The target is a phage virion morphogenesis protein from Alistipes, possibly a single domain of it.

Target sequence: MAKKIIVNGYAYSWRDLRHRLDRVRIRLPQAMADAARNFFVDSFTKQGWDTGHGIKKWKPRKKSDGRRRRAILVKTGRLRKSIRIRRATFRRITIAAEAPYAAAHNFGVDETVTVRAHTRRTYGRVQEKYTTSSGKERTRTKRVETGSHTVRSHTRHMQLPQRQFMGDSQMLDQKLDRIVERAVEEIFDI

Starting binder, a minibinder: MEEELEYLLELLSHFSKPPEIIHIKDDGGIKVTISPFKNKKIIYKTKDGKTITVKTDKYNVIVED

Predicted complex (target, then binder):
């Protein structure tokens, strides 16, 4: 028994629609995943986050920070390249940035953390005498633990400016909605 | 209901859902999960119990056996 699907007054056979839908089921998740990944990667080109109401520019690096700091923190090829499609299925798409500190850069960090009290070991050198297989007495230097001391509880301050590259955006929502709309138009050949 | 048909009906409701972000603390990465569908499906039946109707802003869809 063949199903009939009526869309806006136009009748379609389910067999005809299913062939087009099968292609869309594969292509739509990939198209959405690609669009989302590209949108996130584009944040690095724009040096900012496109909210749909404008681009929130990242804090520019200071000239006094030097090239070395910029290469480590803001030299963004590694972080940008870590943005990967982890799932593109017909019901779920997952984009991840799995580089170290990705979340810290995306949200920024301004935290004071407590380092608990702990024990630190100290080491020294002693000389010891030993006898070789031929009977000769020799000395050698041996590293030994000579004591320990307590490091008291203290605080450290962690600070990173926010440079958002992943998250919510009305611009991304609009791009994804358009892709879904085009997929529906493809199914109905309109 | 056949899985392909369910997928079509969900697409036709023009579901849009903001990206779901799963935050991994400080040194962790970021995950954004995107669903092409809303969480709810609207199903209407006629008095014969075999007709499914989905109505959205753009599409009025009737499925008949």
């Amino acid at each position: 028994m063949a199903k009939k699907i009526i869309v806006n007054g136009y009748a379609y056979s389910w067999r005809d629609l299913r062939h087009r839908l099968d292609r869309v089921r594969i292509r739509l998740p990939q198209a959405m995943a690609d669009a989302a990944r590209n949108f996130f990667v584009d944040s690095f080109t724009k040096q900012g986050w496109d909210t749909g109401h404008g681009i929130k520019k990242w804090k520019p690096r200071k000239k006094s920070d030097g090239r070395r700091r910029r290469a480590i923190l803001v030299k963004t090829g590694r972080l940008r390249k870590s943005i990967r499609i982890r799932r593109a299925t017909f019901r779920r798409i997952t984009i991840a940035a799995e580089a170290p500190y990705a979340a810290a850069h995306n949200f920024g960090v301004d935290e004071t953390v407590t380092v608990r009290a702990h024990t630190r070991r100290t080491y020294g050198r002693v000389q010891e005498k030993y006898t070789t297989s031929s009977g000769k007495e020799r000395t050698r230097t041996k590293r030994v633990e000579t004591g320990s001391h307590t490091v008291r509880s203290h605080t450290r301050h962690m600070q990173l400016p926010q440079r958002q590259f992943m998250g919510d955006s009305q611009m991304l929502d609009q791009k994804l909605d358009r892709i879904v709309e085009r997929a529906v138009e493809e199914i109905f050949d309109i | 209901m056949e899985e392909e048909l369910e997928y079509l009906l969900e697409l036709l409701s023009h579901f849009s859902k903001p990206p779901e972000i799963i935050h991994i603390k400080d040194d962790g990465g970021i995950k954004v999960t995107i669903s092409p569908f809303k969480n709810k499906k609207i199903i209407y039946k006629t008095k014969d119990g075999k007709t499914i109707t989905v109505k959205t802003d753009k599409y009025n869809v009737i499925v008949e056996d």

Every structure and every effect on binding below is a presumably reasonable guess from a structure prediction model, and none of it has been measured.

The first candidate carries one mutation, V32L, and is compared with the incumbent, which for now is the starting design. By the model's estimate, V32L appears to be neutral for binding, so the incumbent stays. Val32 sits in the binder's second strand, where its side chain rests against the target's Phe40 and Met166 while its backbone pairs with the target's Ile95. Leu32 keeps all of this and also reaches the target's Gly167. Both side chains are aliphatic, which may be why this greasy spot accepts either one.

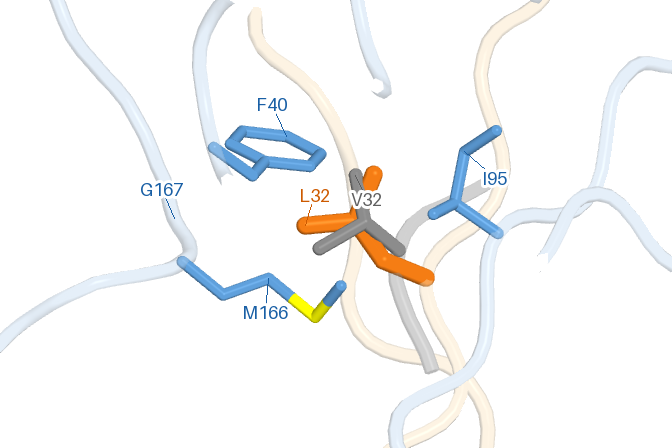
V32L in close-up, with the old side chain in gray, the new one in orange and the target's Phe40, Ile95, Met166 and Gly167 in blue. Only one of the repeated predictions is pictured each time, with dashes for its possible hydrogen bonds; only those that persist from model to model count as bonds in the text.

The next candidate combines E3Q, Y59D and I62K. Carrying these mutations, the complex is predicted to be less stable than the incumbent, which is kept. In the incumbent, the binder's Glu3 forms a salt bridge with the target's Arg25, Tyr59 lies against the target's Val184, and the backbone of Ile62 pairs with the target's Ile6. None of the three replacements can be placed reliably. Putting charge where Tyr59 and Ile62 were may be costly beside nonpolar target residues, but the three effects cannot be separated.

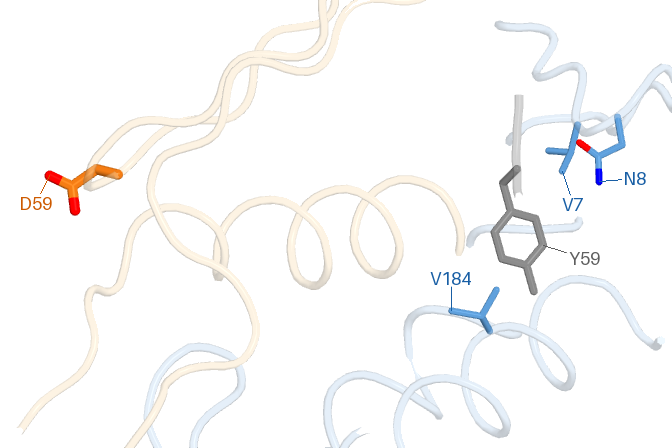
Y59D in close-up, laid onto the earlier design's pose, with the target's Val7, Asn8 and Val184.

Now E3T and D26N are tried together. For binding to the target, the pair is predicted to be neutral, and the incumbent remains. Glu3, in the first helix, has its salt bridge with the target's Arg25, while Asp26, in a loop, has no lasting contact with the target. The model is unsure where either new side chain goes. Threonine carries no charge and cannot replace the salt bridge, so that bridge may contribute little here.

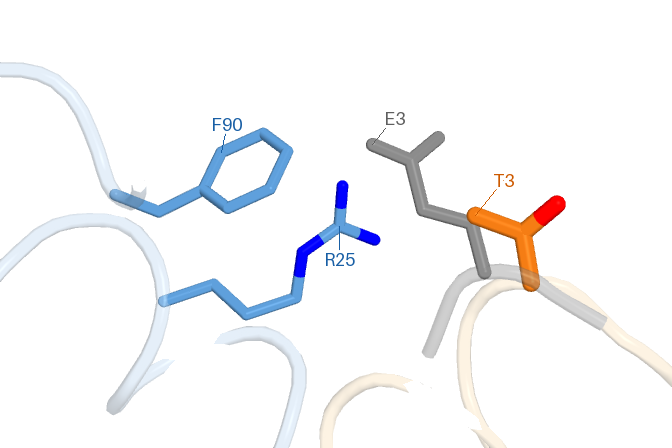
E3T in close-up, with the target's Arg25 and Phe90.

The following candidate has V61Y alone. Bottom line on V61Y: poorer predicted binding, so it is dropped. Val61 is in the binder's fifth strand, its small side chain set against the target's Val7. The model finds no dependable position for Tyr61. Tyrosine is much larger than valine, and there may not be room for it at this point.

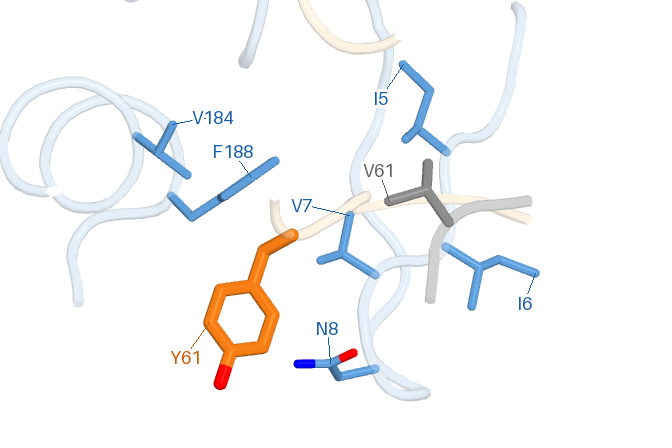
V61Y in close-up, laid onto the earlier design's pose, with the target's Ile5, Ile6, Val7, Asn8, Val184 and Phe188.

Next come H14Y and K31E. By the model's estimate, the pair appears to boost binding, and this candidate becomes the incumbent. His14, in a loop, has no lasting contact with the target, whereas Tyr14 settles against the target's Met32, Asp177 and Val180. In the second strand, Lys31 touches the target's Thr94, and Glu31 touches Thr94 and Ala96. Nearby, the binder's Thr33 gains a hydrogen bond to Thr94. The broad tyrosine ring may supply useful new contact, though the gain cannot be divided between the two mutations.

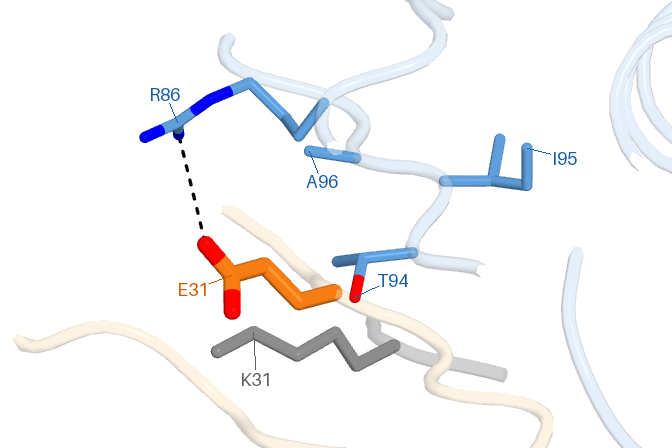
K31E in close-up, with the target's Arg86, Thr94, Ile95 and Ala96.

S35Y is then tested by itself. Carrying S35Y, the complex is predicted to be far more stable than the incumbent, and the mutation is carried forward. Ser35, in the loop after the second strand, only grazes the target's Arg91. Tyr35 lies against the target's Arg92, and an aromatic ring is a natural partner for a positively charged arginine, which probably helps. Elsewhere, Tyr14's side chain now hydrogen-bonds to the backbone of the target's Asp177, and the binder's Lys58 forms a salt bridge with the same residue.

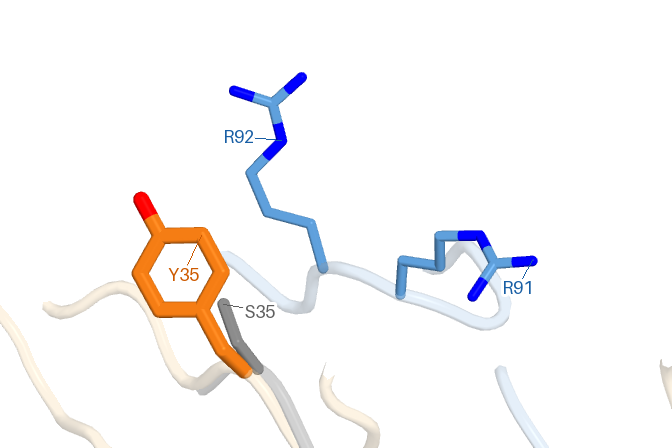
S35Y in close-up, with the target's Arg91 and Arg92.

Another single mutation follows, N60Q. For binding to the target, N60Q is predicted to be detrimental, and the incumbent holds. Asn60 lies in the fifth strand, where its backbone hydrogen-bonds with the target's Asn8. Gln60 keeps those same bonds, so the contacts do not explain the loss. Glutamine's longer side chain might fit less comfortably, but that is only a guess.

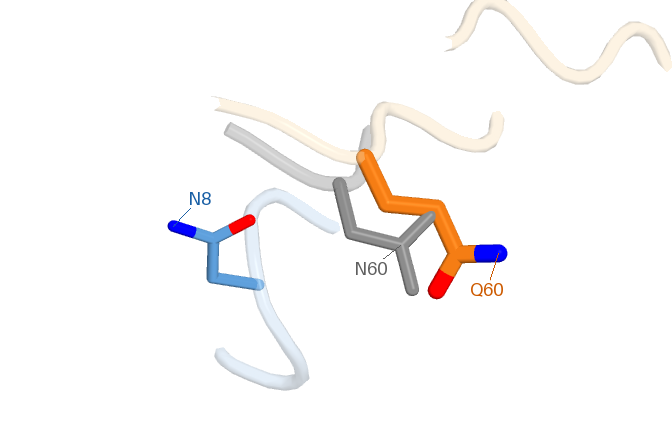
N60Q in close-up, with the target's Asn8.

Three mutations arrive together: E3M, T33E and P36A. Bottom line on the trio: much poorer predicted binding, and the incumbent stays. Residue 3 has no lasting target contact before or after. Thr33 rests on the target's Arg92 and hydrogen-bonds to Thr94, while Glu33 makes only fleeting contact there. Ala36 still meets the target's Met32, as Pro36 does, and adds a backbone bond with Arg91. Farther off, the contacts of Tyr14 and Lys58 with the target's Asp177 disappear. Glutamate's larger, charged side chain may suit position 33 badly, but no single mutation can be blamed.

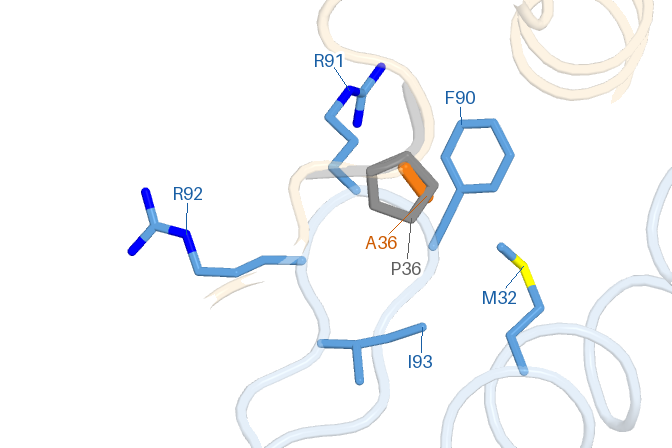
P36A in close-up, with the target's Met32, Phe90, Arg91, Arg92 and Ile93.

K17R and E31S form the next candidate. By the model's estimate, the pair appears to compromise binding severely, and it is rejected. Lys17, in a loop, has only loose contact with the target's Gln170 and Asp173. Arg17 forms salt bridges with the target's Asp173 and Asp177 and also lies against Leu176. Meanwhile Ser31 keeps Glu31's contact with the target's Ala96 but loses Thr94, and Lys58 loses its salt bridge with Asp177. Serine's smaller side chain may cover too little of the target. Whatever the cause, the new salt bridges do not rescue the pair.

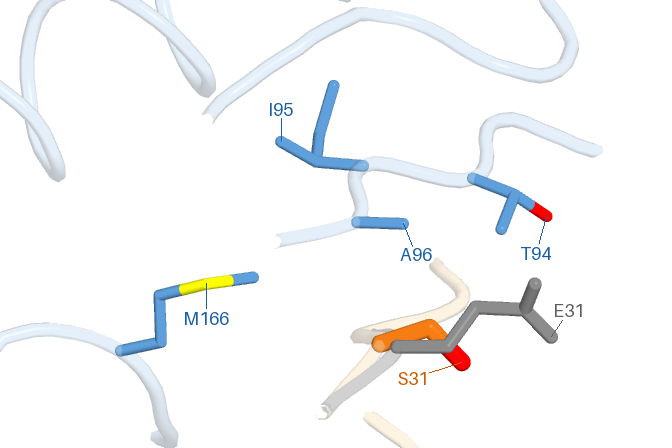
E31S in close-up, with the target's Thr94, Ile95, Ala96 and Met166.

L5K is a single mutation in the first helix. Carrying L5K, the complex is predicted to be far less stable than the incumbent, which is retained. Leu5 nestles against the target's Trp14 and the side chain of its Lys3. Lys5 cannot be placed with confidence. It would bring a positive charge to a greasy contact that already has the target's own lysine beside it, a likely reason for the drop.

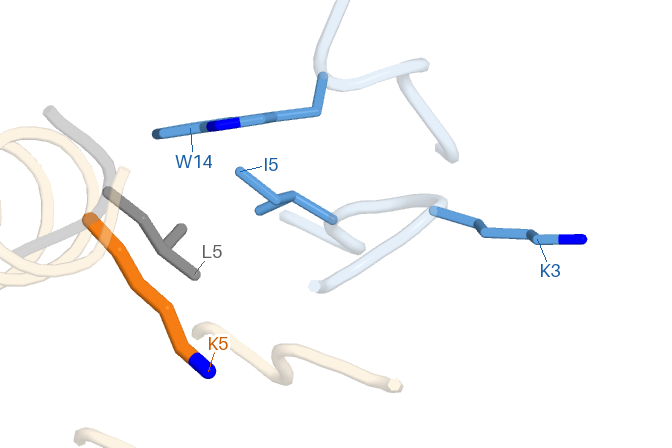
L5K in close-up, with the target's Lys3, Ile5 and Trp14.

The next set is T33I, F37Y and E64K. For binding to the target, the set is predicted to be detrimental, and the incumbent stands. Ile33 still lies on the target's Arg92 but loses the hydrogen bond to Thr94, which an isoleucine side chain cannot make. Phe37 touches the target's Leu28, Met32, Phe90 and Val180, whereas Tyr37 touches Phe90 and Arg91. Lys64 keeps Glu64's backbone pairing with the target's Lys4. The lost bond at position 33 may matter, but the mutations are not tested apart.

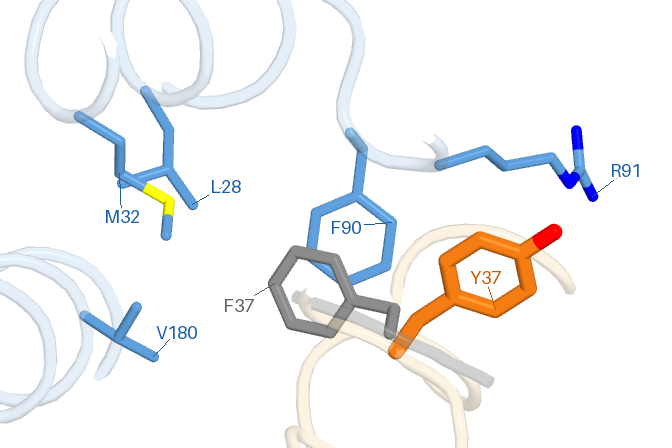
F37Y in close-up, with the target's Leu28, Met32, Phe90, Arg91 and Val180.

L8R returns to the first helix on its own. Bottom line on L8R: much poorer predicted binding, and it goes no further. Leu8 faces the target's Ile187. Arg8 has no position the model trusts. A long, charged side chain is probably a poor substitute for leucine against a nonpolar partner.

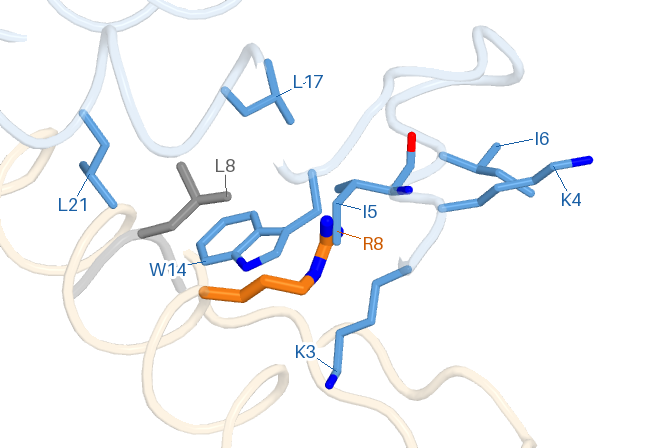
L8R in close-up, laid onto the earlier design's pose, with the target's Lys3, Lys4, Ile5, Ile6, Trp14, Leu17 and Leu21.

E20Y, I30M and I34L are combined next. By the model's estimate, the trio appears to be neutral, so the incumbent is unchanged. Glu20, in the first strand, hydrogen-bonds to the backbone of the target's Asp168 despite sitting near that residue's like charge. Tyr20 instead touches Gly167, Asp168 and Leu172 and hydrogen-bonds to Asp173. Met30 keeps the backbone pairing with the target's Ala97 and most of isoleucine's neighbors, and Leu34 keeps its pairing with Ile93. Lys58 loses its salt bridge with the target's Asp177, so gains and losses may simply cancel.

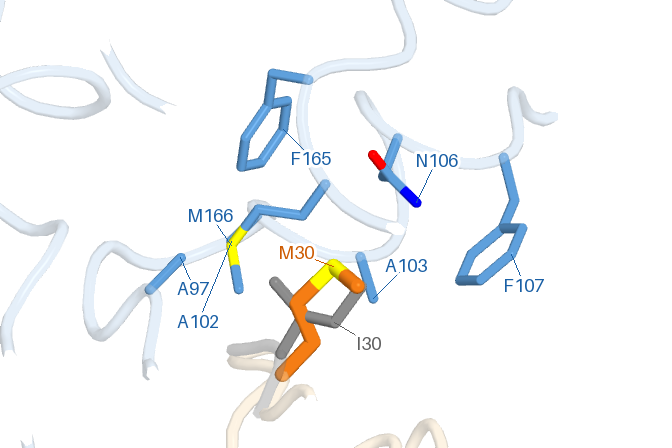
I30M in close-up, with the target's Ala97, Ala102, Ala103, Asn106, Phe107, Phe165 and Met166.

The next candidate joins Y7E, S13F and E31P. Carrying them, the complex is predicted to be far less stable than the incumbent, which survives. Tyr7 lies against the target's Arg25 and Phe90, Ser13 has no lasting contact, and Glu31 touches the target's Thr94 and Ala96. None of the replacements is placed reliably. Proline often disrupts a strand, which may be the trouble at position 31, but the trio does not isolate it.

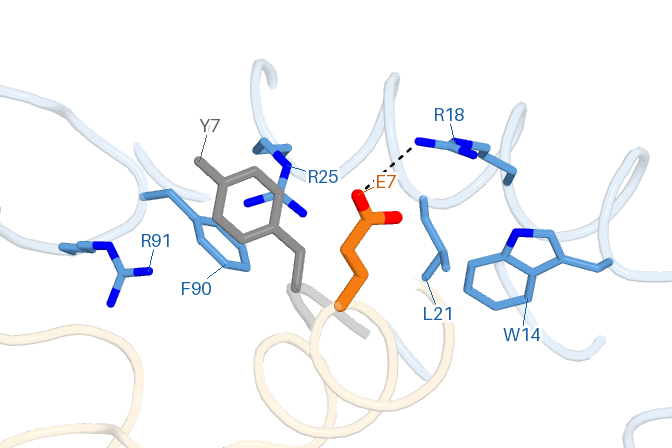
Y7E in close-up, with the target's Trp14, Arg18, Leu21, Arg25, Phe90 and Arg91.

Y7E, E20M and V32L come next. For binding to the target, this combination is predicted to be strongly beneficial, and it becomes the incumbent. Glu7 keeps the contacts with the target's Arg25 and Phe90 and adds a salt bridge to Arg25, a plausible source of gain from opposite charges. Met20 gives up glutamate's hydrogen bond at Asp168, along with the like charge, and rests on the target's Leu172. Leu32 again reaches Gly167. The credit belongs to the group, although Y7E evidently is not ruinous in every setting.

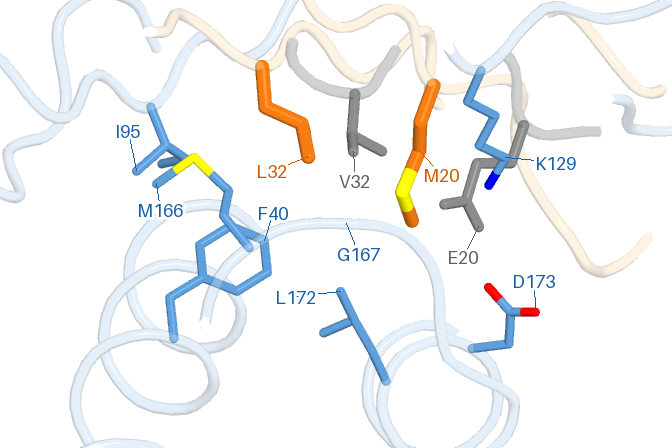
V32L and E20M in close-up, with the target's Phe40, Ile95, Lys129, Met166, Gly167, Leu172 and Asp173.

E7A and E64L are then paired. Bottom line on the pair: poorer predicted binding, and the incumbent remains. Ala7 still touches the target's Arg25 and Phe90 but has no charge for the salt bridge. Leu64 keeps the backbone pairing with the target's Lys4 and gains contact with Ile6, yet it too gives up a salt bridge, the one to Lys4. Losing these charge pairs may explain the decline, with the shares unknown.

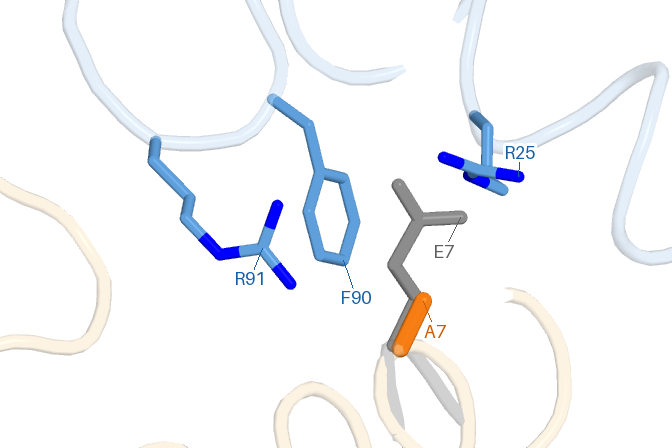
E7A in close-up, with the old binder laid onto the new pose and the target's Arg25, Phe90 and Arg91.

L8F, M20I and E64H make up another candidate. By the model's estimate, the trio appears to compromise binding badly, and it is not adopted. Phe8 keeps the target's Trp14 and Phe188 and gains Ile5 and Leu17, but loses Ile187. Ile20 touches Asp168 instead of Leu172, and His64 keeps the backbone pairing with Lys4 without the salt bridge. Phenylalanine may be too bulky for leucine's place, though the contacts leave the size of the drop largely unexplained.

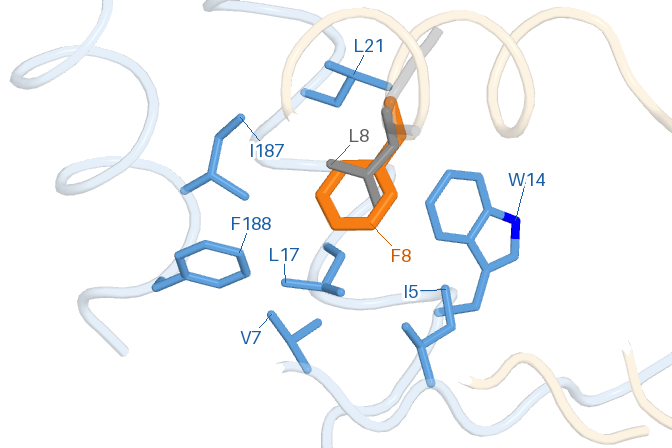
L8F in close-up, with the target's Ile5, Val7, Trp14, Leu17, Leu21, Ile187 and Phe188.

The best design overall is therefore the one carrying H14Y, K31E, S35Y, Y7E, E20M and V32L, with predicted binding far better than the start.

Final binder: MEEELEELLELLSYFSKPPMIIHIKDDGGIELTIYPFKNKKIIYKTKDGKTITVKTDKYNVIVED

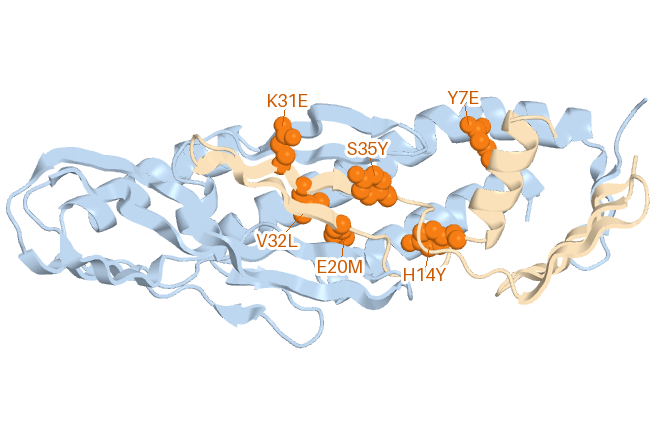
The whole final complex, with the target in pale blue, the binder in pale orange and the side chains that differ from the start as orange spheres.

What does this target want from a binder? The predictions favor a greasy helix face, with leucines at 5, 8, 11 and 12 against the target's Trp14, Val184, Ile187 and Phe188. A positive charge at 5 or 8 is strongly disfavored even alone. Beside that face, acidic side chains at 4, 7 and 10 suit the target's Arg18, Arg25 and Arg91, though the case for Glu7 rests on grouped mutations.

In the second strand and the loop after it, Tyr35 against Arg92 is the clearest single gain. Aliphatic side chains suit 30 and 32, and threonine at 33 is favored over glutamate or isoleucine, though only grouped tests say so. Glu31 and Tyr14 arrive together in a better design, so their shares stay unknown. Met20 also belongs to a successful group, while tyrosine there sits in a neutral one.

Along the fifth strand, backbone pairing with the target's Lys4, Ile6 and Asn8 carries the edge. Here the predictions favor keeping Val61 and Asn60, since a larger side chain at either is unfavorable by itself. Glu64 can also pair with Lys4's charge, and lysine, leucine and histidine there all appear in losing groups. The broad caution is to avoid charge against greasy patches and bulk along this strand, and not to count on a new salt bridge to make up for contacts lost elsewhere.